# Substitutions in a nanobody against a NifU family protein

The starting design is a nanobody that lays all three CDR loops against a largely helical face of its target, a NifU family protein from Chloroflexota. Structures and outcomes here are all computed, with no affinity measured.

Target sequence: MLMVTGNPIPKREMSKIPETATPPERMKALIETLNAYIAHYHGGSVEMVSFDGERLEVSLGGACEGCSLSEMTLQGWIKGTVQPFFPDLKEVVSAK

Starting nanobody: QVQLVESGGGLAQAGGSLRLSCAASGRTSEIIVMAWFRQPPGKEREFVAAGLVALAMSYYADSVKGRFTISRDNAKNTVYLQMNSLKPEDTAVYYCAARVGFGDHYEAQFDYWGQGTQVTVSS

Backbone model:
């Protein structure tokens, strides 16, 4: 089992965002990347609902059932992880 | 655990170039973000550049946009900072940082840090 990697994920590391991507499009791509990690390590999910430059609204799934993360911990982790890419971000909230 | 080791620092002339490397080892499959920070003499550590491991998306501080480029060699688990058109104000200790995919680290932005490499740019 050392290699979940018997089937490499070739497109994930090669994904590219257009240079003309808007801030919501860039945030969506970032959240999709985080969702892959969350699903793999915690069995949860995250989707972007909206992003206006300062407020990111996400929909969280599965995180409470197969994962030790609380909703507030996951929101904090998302915020800390995305903030270097979006320094004007002020809050991450769950849409439920 | 993740270990980060920077290299490639040194002395450069204004207008010159340097390339920094940050080699990651340990549980590198958990890394989501690799970033560069710097601490100029007598100043606080400041953000320089960040890149996602799985997506060609990067962000740069305004002071380095167009001059510095972050890139990654996935096979070597190494991130680079290509520094062109260097200025004396780029003089600093440069640190590599990594963010991992677990939520045990609340609102912290980065979980692992290297020990830094000195860059000195003279007029």
């Amino acid at each position: 089992m050392l290699m979940v990697t018997g089937n490499p994920i070739p497109k994930r590391e090669m994904s590219k965002i257009p240079e003309t991507a808007t801030p919501p499009e860039r945030m969506k791509a970032l959240i999709e990347t985080l969702n892959a990690y969350i699903a793999h390590y915690h069995g949860g999910s995250v989707e972007m609902v909206s992003f206006d430059g300062e407020r990111l609204e996400v929909s969280l799934g599965g995180a409470c059932e197969g994962c030790s993360l609380s909703e507030m911990t996951l929101q904090g982790w998302i915020k800390g992880t995305v903030q270097p890419f979006f320094p004007d971000l002020k809050e991450v909230v769950s849409a439920k | 655990q993740v270990q980060l080791v920077e290299s490639g620092g040194g002395l450069a002339q204004a207008g010159g170039s340097l390339r920094l490397s940050c080699a990651a080892s340990g549980r590198t499959s958990e890394i989501i973000v690799m970033a560069w920070f710097r601490q100029p003499p007598g100043k606080e550590r400041e953000f320089v550049a960040a890149g996602l491991v799985a997506l060609a998306m990067s962000y740069y501080a305004d002071s380095v946009k167009g001059r510095f480029t972050i890139s990654r060699d996935n096979a070597k688990n190494t991130v680079y900072l290509q520094m062109n058109s260097l200025k004396p104000e780029d003089t600093a200790v440069y640190y590599c940082a990594a963010r991992v995919g677990f939520g045990d680290h609340y609102e912290a932005q980065f979980d692992y840090w290297g020990q830094g490499t000195q860059v000195t740019v003279s007029s």

Numbering is sequential along each chain, without antibody conventions. CDR1 meets the target's Y37 and Y41. CDR2 covers its L30 and F85 and pairs with its S15 backbone, while CDR3 reaches its H42, W77, T81 and P84. Below, substituted residues are always the binder's and the partners they touch are the target's. The parent is the best design so far.

## I32V, L52A and S58F

In CDR1, I32 rests on L34, Y37 and W77. In CDR2, L52 lies against L30 and F85, and S58 makes a backbone hydrogen bond to R26. Against the parent, these substitutions are predicted to give a far better binder.

V32 keeps only Y37, and A52 and F58 merely graze the target, but the binder's A54 now reaches T33, and its L55 both L30 and T33. Trimming side chains may let CDR2 settle against that helix, though no substitution is isolated. This variant becomes the parent.

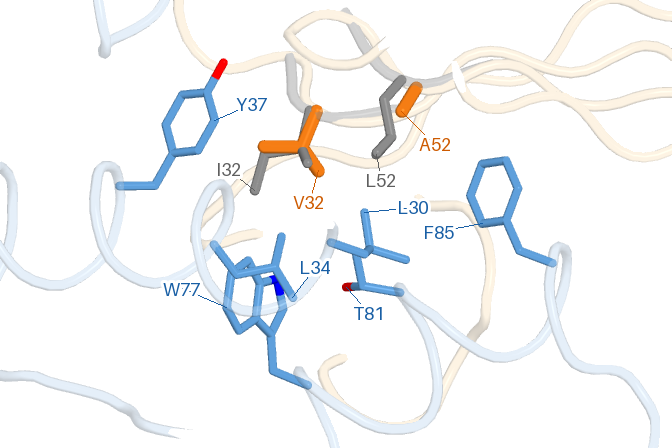
I32V and L52A near target L30, Y37, W77 and F85, with old side chains gray, new ones orange and target residues blue. Dashes in these pictures mark polar contacts in a single prediction; the discussion ignores those that don't recur across predictions.

## F58T and V100T

F58 skims R26 and F85, and V100 in CDR3 makes a backbone hydrogen bond to W77. With both changed to threonine, the binder is expected to hold the target more firmly.

Both threonines repeat the old contacts, and the binder's L55 loses I17, so contacts do not explain the gain. Both substitutions are carried forward.

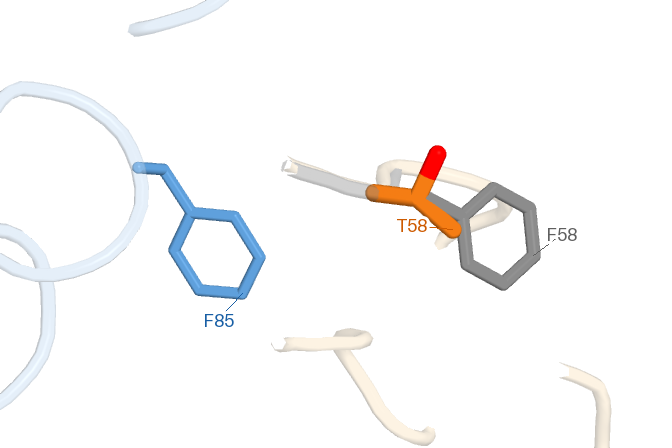
F58T beside target F85.

## L55D and F102N

L55 lies among S15, A29, L30 and T33, and F102 against Y37, Y41 and H42. Predicted affinity turns out far lower.

D55 hydrogen-bonds to T33, N102 finds no stable partner, and the pose shifts. Small polar groups probably cannot replace the nonpolar packing at these sites. The parent stays.

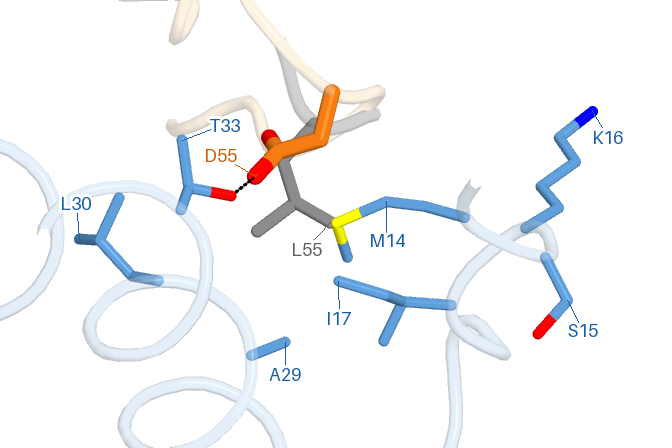
L55D among target S15, A29, L30 and T33.

## A54Y and T58D

A54 pairs backbones with S15 and touches T33, while T58 only brushes R26 and F85. The substitutions are predicted to leave binding about unchanged.

Y54 keeps the backbone bond and reaches K11, R12 and Y37, and D58 remains peripheral. Extra contact brings no evident benefit, and neither substitution is kept.

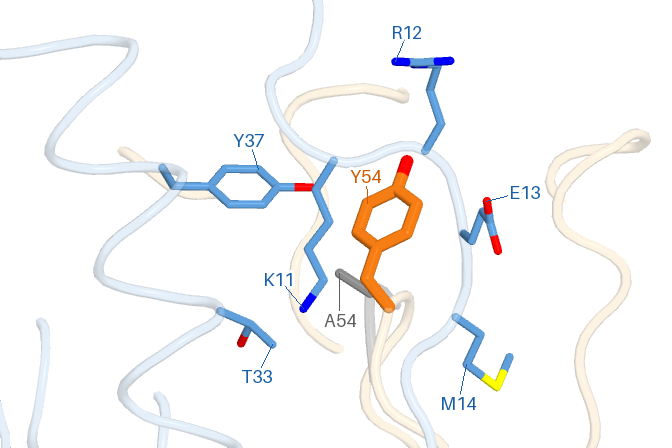
A54Y near target K11, R12, T33 and Y37.

## A54V and Y59L

A54 again starts against S15 and T33, and Y59 lies on F85 and P87. In the model, this variant holds the target less firmly.

Both new residues keep the same partners, leaving the loss unexplained by contacts. The parent is retained.

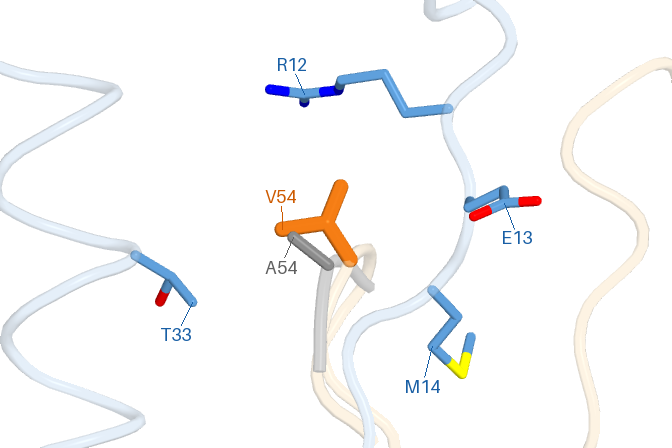
A54V beside target M14 and T33.

## A50G and Y106R

A50 touches F85, and Y106 in CDR3 lies against T73 and W77. Computed affinity falls sharply.

No reliable pose emerges, so new contacts cannot be read. Losing a methyl group at F85 or an aromatic ring at W77 could each be costly. Both substitutions are dropped.

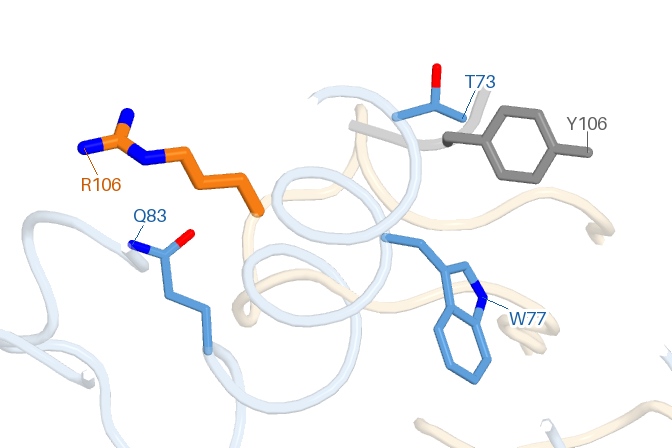
Y106R near target T73 and W77, with the variant laid onto the parent's pose.

## E30D, L55F and F110I

E30 touches Y41 and makes a backbone hydrogen bond to Y37. L55 sits against S15, A29, L30 and T33, and F110 against P84. The predicted result is a far poorer binder.

The model cannot place this variant with confidence. Phenylalanine may be too bulky for the leucine's site, but either other change could be responsible. The parent stands.

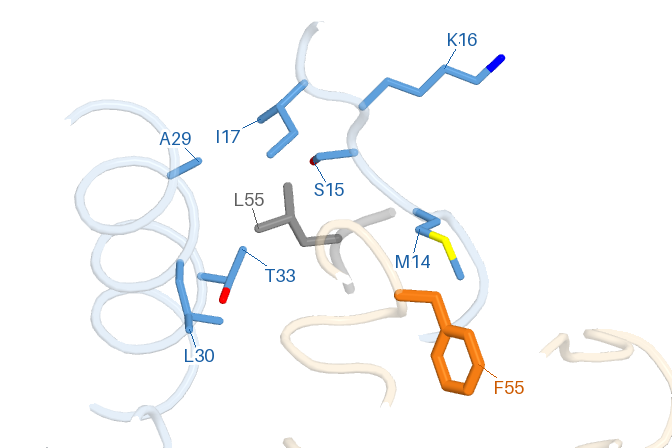
L55F near target S15, A29, L30 and T33, with the variant laid onto the parent's pose.

## M57V, Y106M and F110Y

M57 spans R26, L30 and F85, Y106 covers T73 and W77, and F110 meets P84. With these substitutions, the modelled hold is much weaker.

Here too the pose is uncertain. Valine lacks methionine's reach and methionine lacks tyrosine's flat face, so packing may suffer in several places. None is kept.

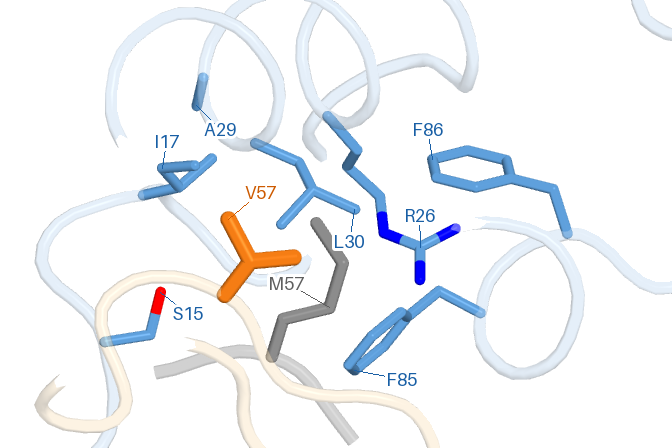
M57V among target I17, R26, L30 and F85.

## V32G and T58H

V32 leans on Y37, and T58 lies just within reach of R26 and F85. Predicted affinity comes out far lower.

No dependable pose is found. Since position 58 has accommodated quite different residues, glycine is the likelier cause, removing packing and perhaps loosening CDR1. The parent remains.

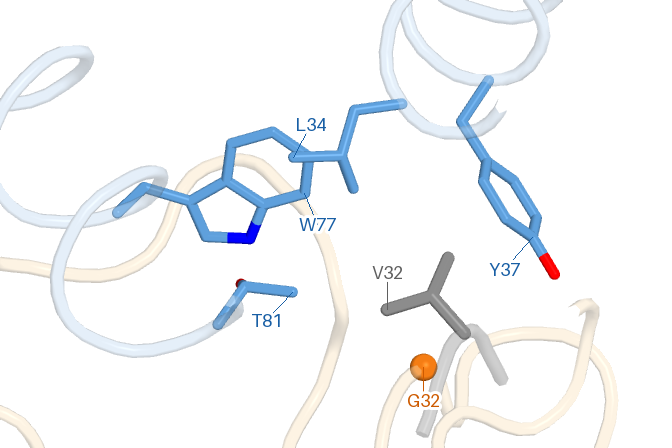
V32G near target L34, Y37 and W77.

## A52K, Y59F and R99N

A52 grazes M14, L30 and F85, and Y59 rests on F85 and P87. R99 lies along T81 and hydrogen-bonds to it and to the W77 backbone. Against the parent, a much poorer binder is predicted.

The docking is unresolved. Lysine would bring bulk and charge to a nonpolar patch, and asparagine is probably too short to reproduce arginine's bonds. The variant is discarded.

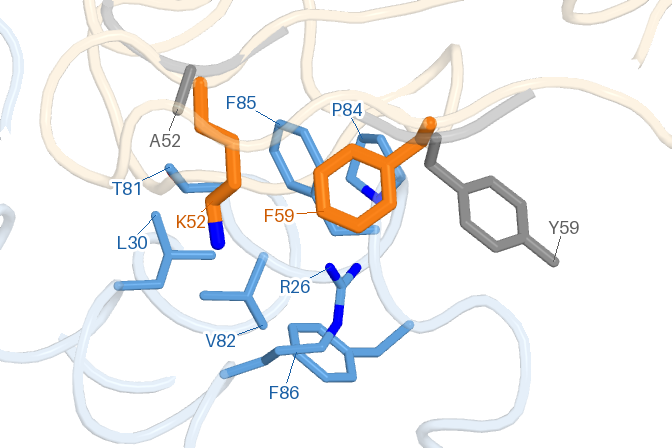
Y59F and A52K near target L30, P84 and F85, with the variant laid onto the parent's pose.

## V32P and Q109M

V32 contacts Y37, while Q109 lies over G80 and P84 and hydrogen-bonds to Q83. This variant is expected to hold the target far less firmly.

Its placement is unreliable. Proline may distort CDR1, and methionine cannot reproduce glutamine's side-chain hydrogen bonding. Neither goes forward.

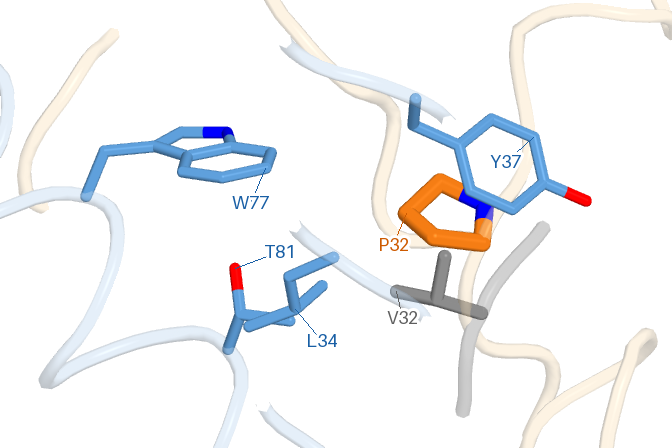
V32P near target L34, Y37 and W77.

## G101A and F102P

G101 makes a backbone hydrogen bond to Y37, and F102 lies against Y37, Y41 and H42. Predicted affinity turns out higher.

A101 now touches Y41. P102 nestles among H42, L69, L74 and W77, with a backbone hydrogen bond to H42. Both substitutions restrict the backbone, so together they may hold CDR3 in a shape suited to this largely nonpolar pocket. This is the new parent.

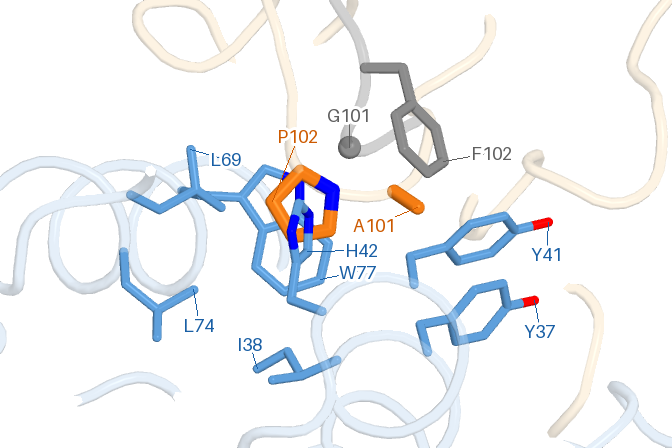
F102P and G101A near target Y41, H42, L69, L74 and W77, with the old binder laid onto the new pose.

## V33M, T100P and G103R

V33 touches F85, T100 bonds through its backbone to W77, and G103 skims L69. The substitutions are predicted to leave a far poorer binder.

M33 spreads over T81, P84 and F85, P100 keeps the backbone bond, and R103 hardly engages. Elsewhere, the binder's P102 loses packing on H42, its Y106 leaves T73, and its Q109 loses the bond to Q83. Added bulk or stiffness may be unseating CDR3. The parent is kept.

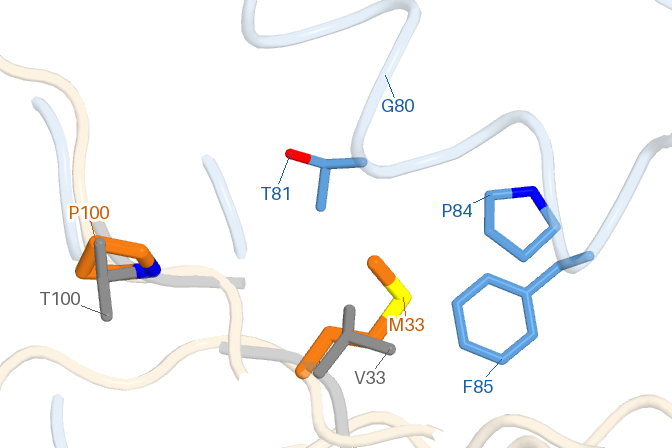
V33M and T100P near target T81, P84 and F85.

## Y59S and P102I

Y59 covers F85 and P87, and P102 occupies the pocket of H42, L69, L74 and W77. In the model, the variant holds the target about as firmly.

S59 keeps F85 and hydrogen-bonds to the P84 backbone. I102 rests on Y41 instead, and the binder's A101 takes up a backbone bond to H42. Gains and losses may cancel, and proline appears dispensable in this combination. The parent is unchanged.

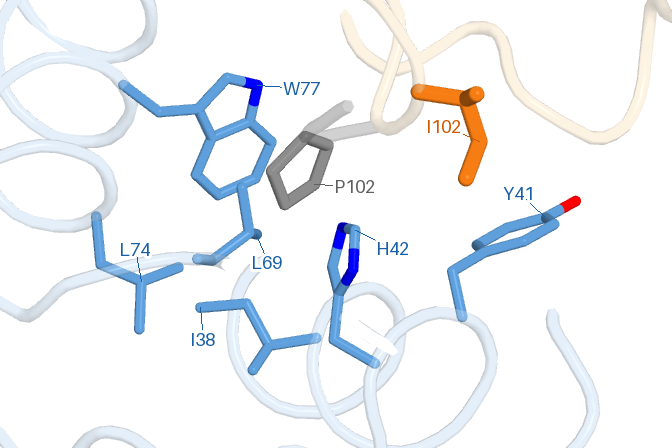
P102I near target Y41, H42, L74 and W77.

## L55K and R99K

L55 now lies among S15, I17, A29 and L30, and R99 contacts and hydrogen-bonds to both W77 and T81. Computed affinity is lower.

K55 retains only I17, and CDR2 loses its backbone pairing with S15. K99 touches T81 without the hydrogen bonds. Lysine seems to supply neither leucine's compact nonpolar shape nor arginine's spread of donors. Neither substitution is adopted.

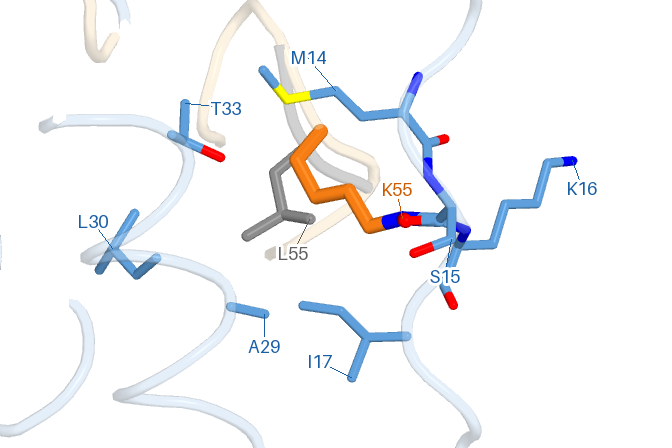
L55K among target S15, I17, A29 and L30.

## M57F and Y106H

M57 reaches I17, R26, L30 and F85, and Y106 rests on T73 and W77. Against the parent, the prediction is a far poorer binder.

F57 adds A29, but H106 keeps only W77 and the pose shifts. The binder's A54 and L55 lose their contacts with S15, suggesting that the rigid ring at 57 displaces CDR2, though histidine may contribute. The parent stays.

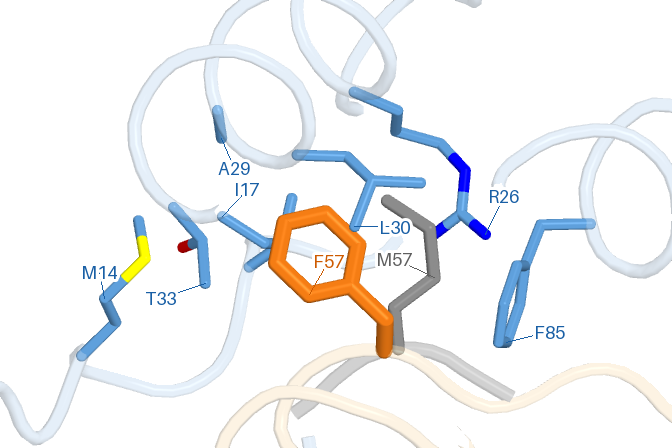
M57F among target I17, R26, A29, L30 and F85.

## What this target wants

The best design carries I32V, L52A, S58T, V100T, G101A and F102P. It has a confidently modelled interface and is predicted to bind far better than the start.

Final sequence: QVQLVESGGGLAQAGGSLRLSCAASGRTSEIVVMAWFRQPPGKEREFVAAGAVALAMTYYADSVKGRFTISRDNAKNTVYLQMNSLKPEDTAVYYCAARTAPGDHYEAQFDYWGQGTQVTVSS

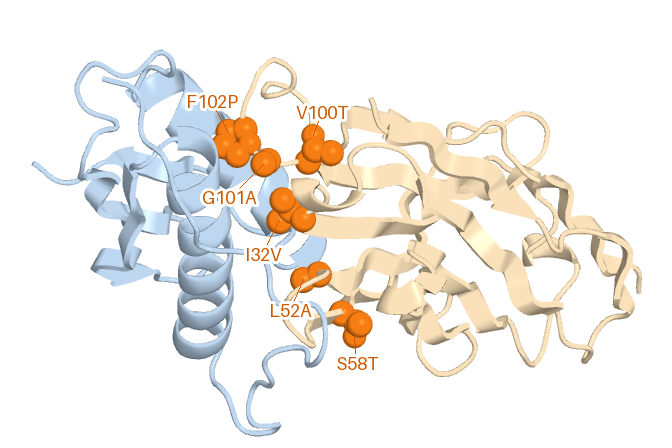
The final complex, with the target pale blue, the binder pale orange and side chains that differ from the start as orange spheres.

Because substitutions came in groups, individual preferences are inferences. In CDR1 and CDR2, the predictions favor modest nonpolar side chains: valine at 32 against the target's Y37, alanine at 52, and L55 and M57 on the patch around its I17 and L30, with backbone pairing to its S15 preserved. Binder position 58 contributes little direct contact.

In CDR3, they favor R99 bonding to the target's W77 and T81, Y106 on its T73 and W77, and Q109 and F110 over its P84. Binder position 102 suits a nonpolar residue near the target's Y41 and H42, with A101 and P102 the pair retained.

The predictions argue against charge at 52 or 55, aromatic bulk at 55 or 57, glycine or proline at 32, and replacing R99 or Y106. Added contacts alone do not signal a gain, particularly when they displace neighbouring residues.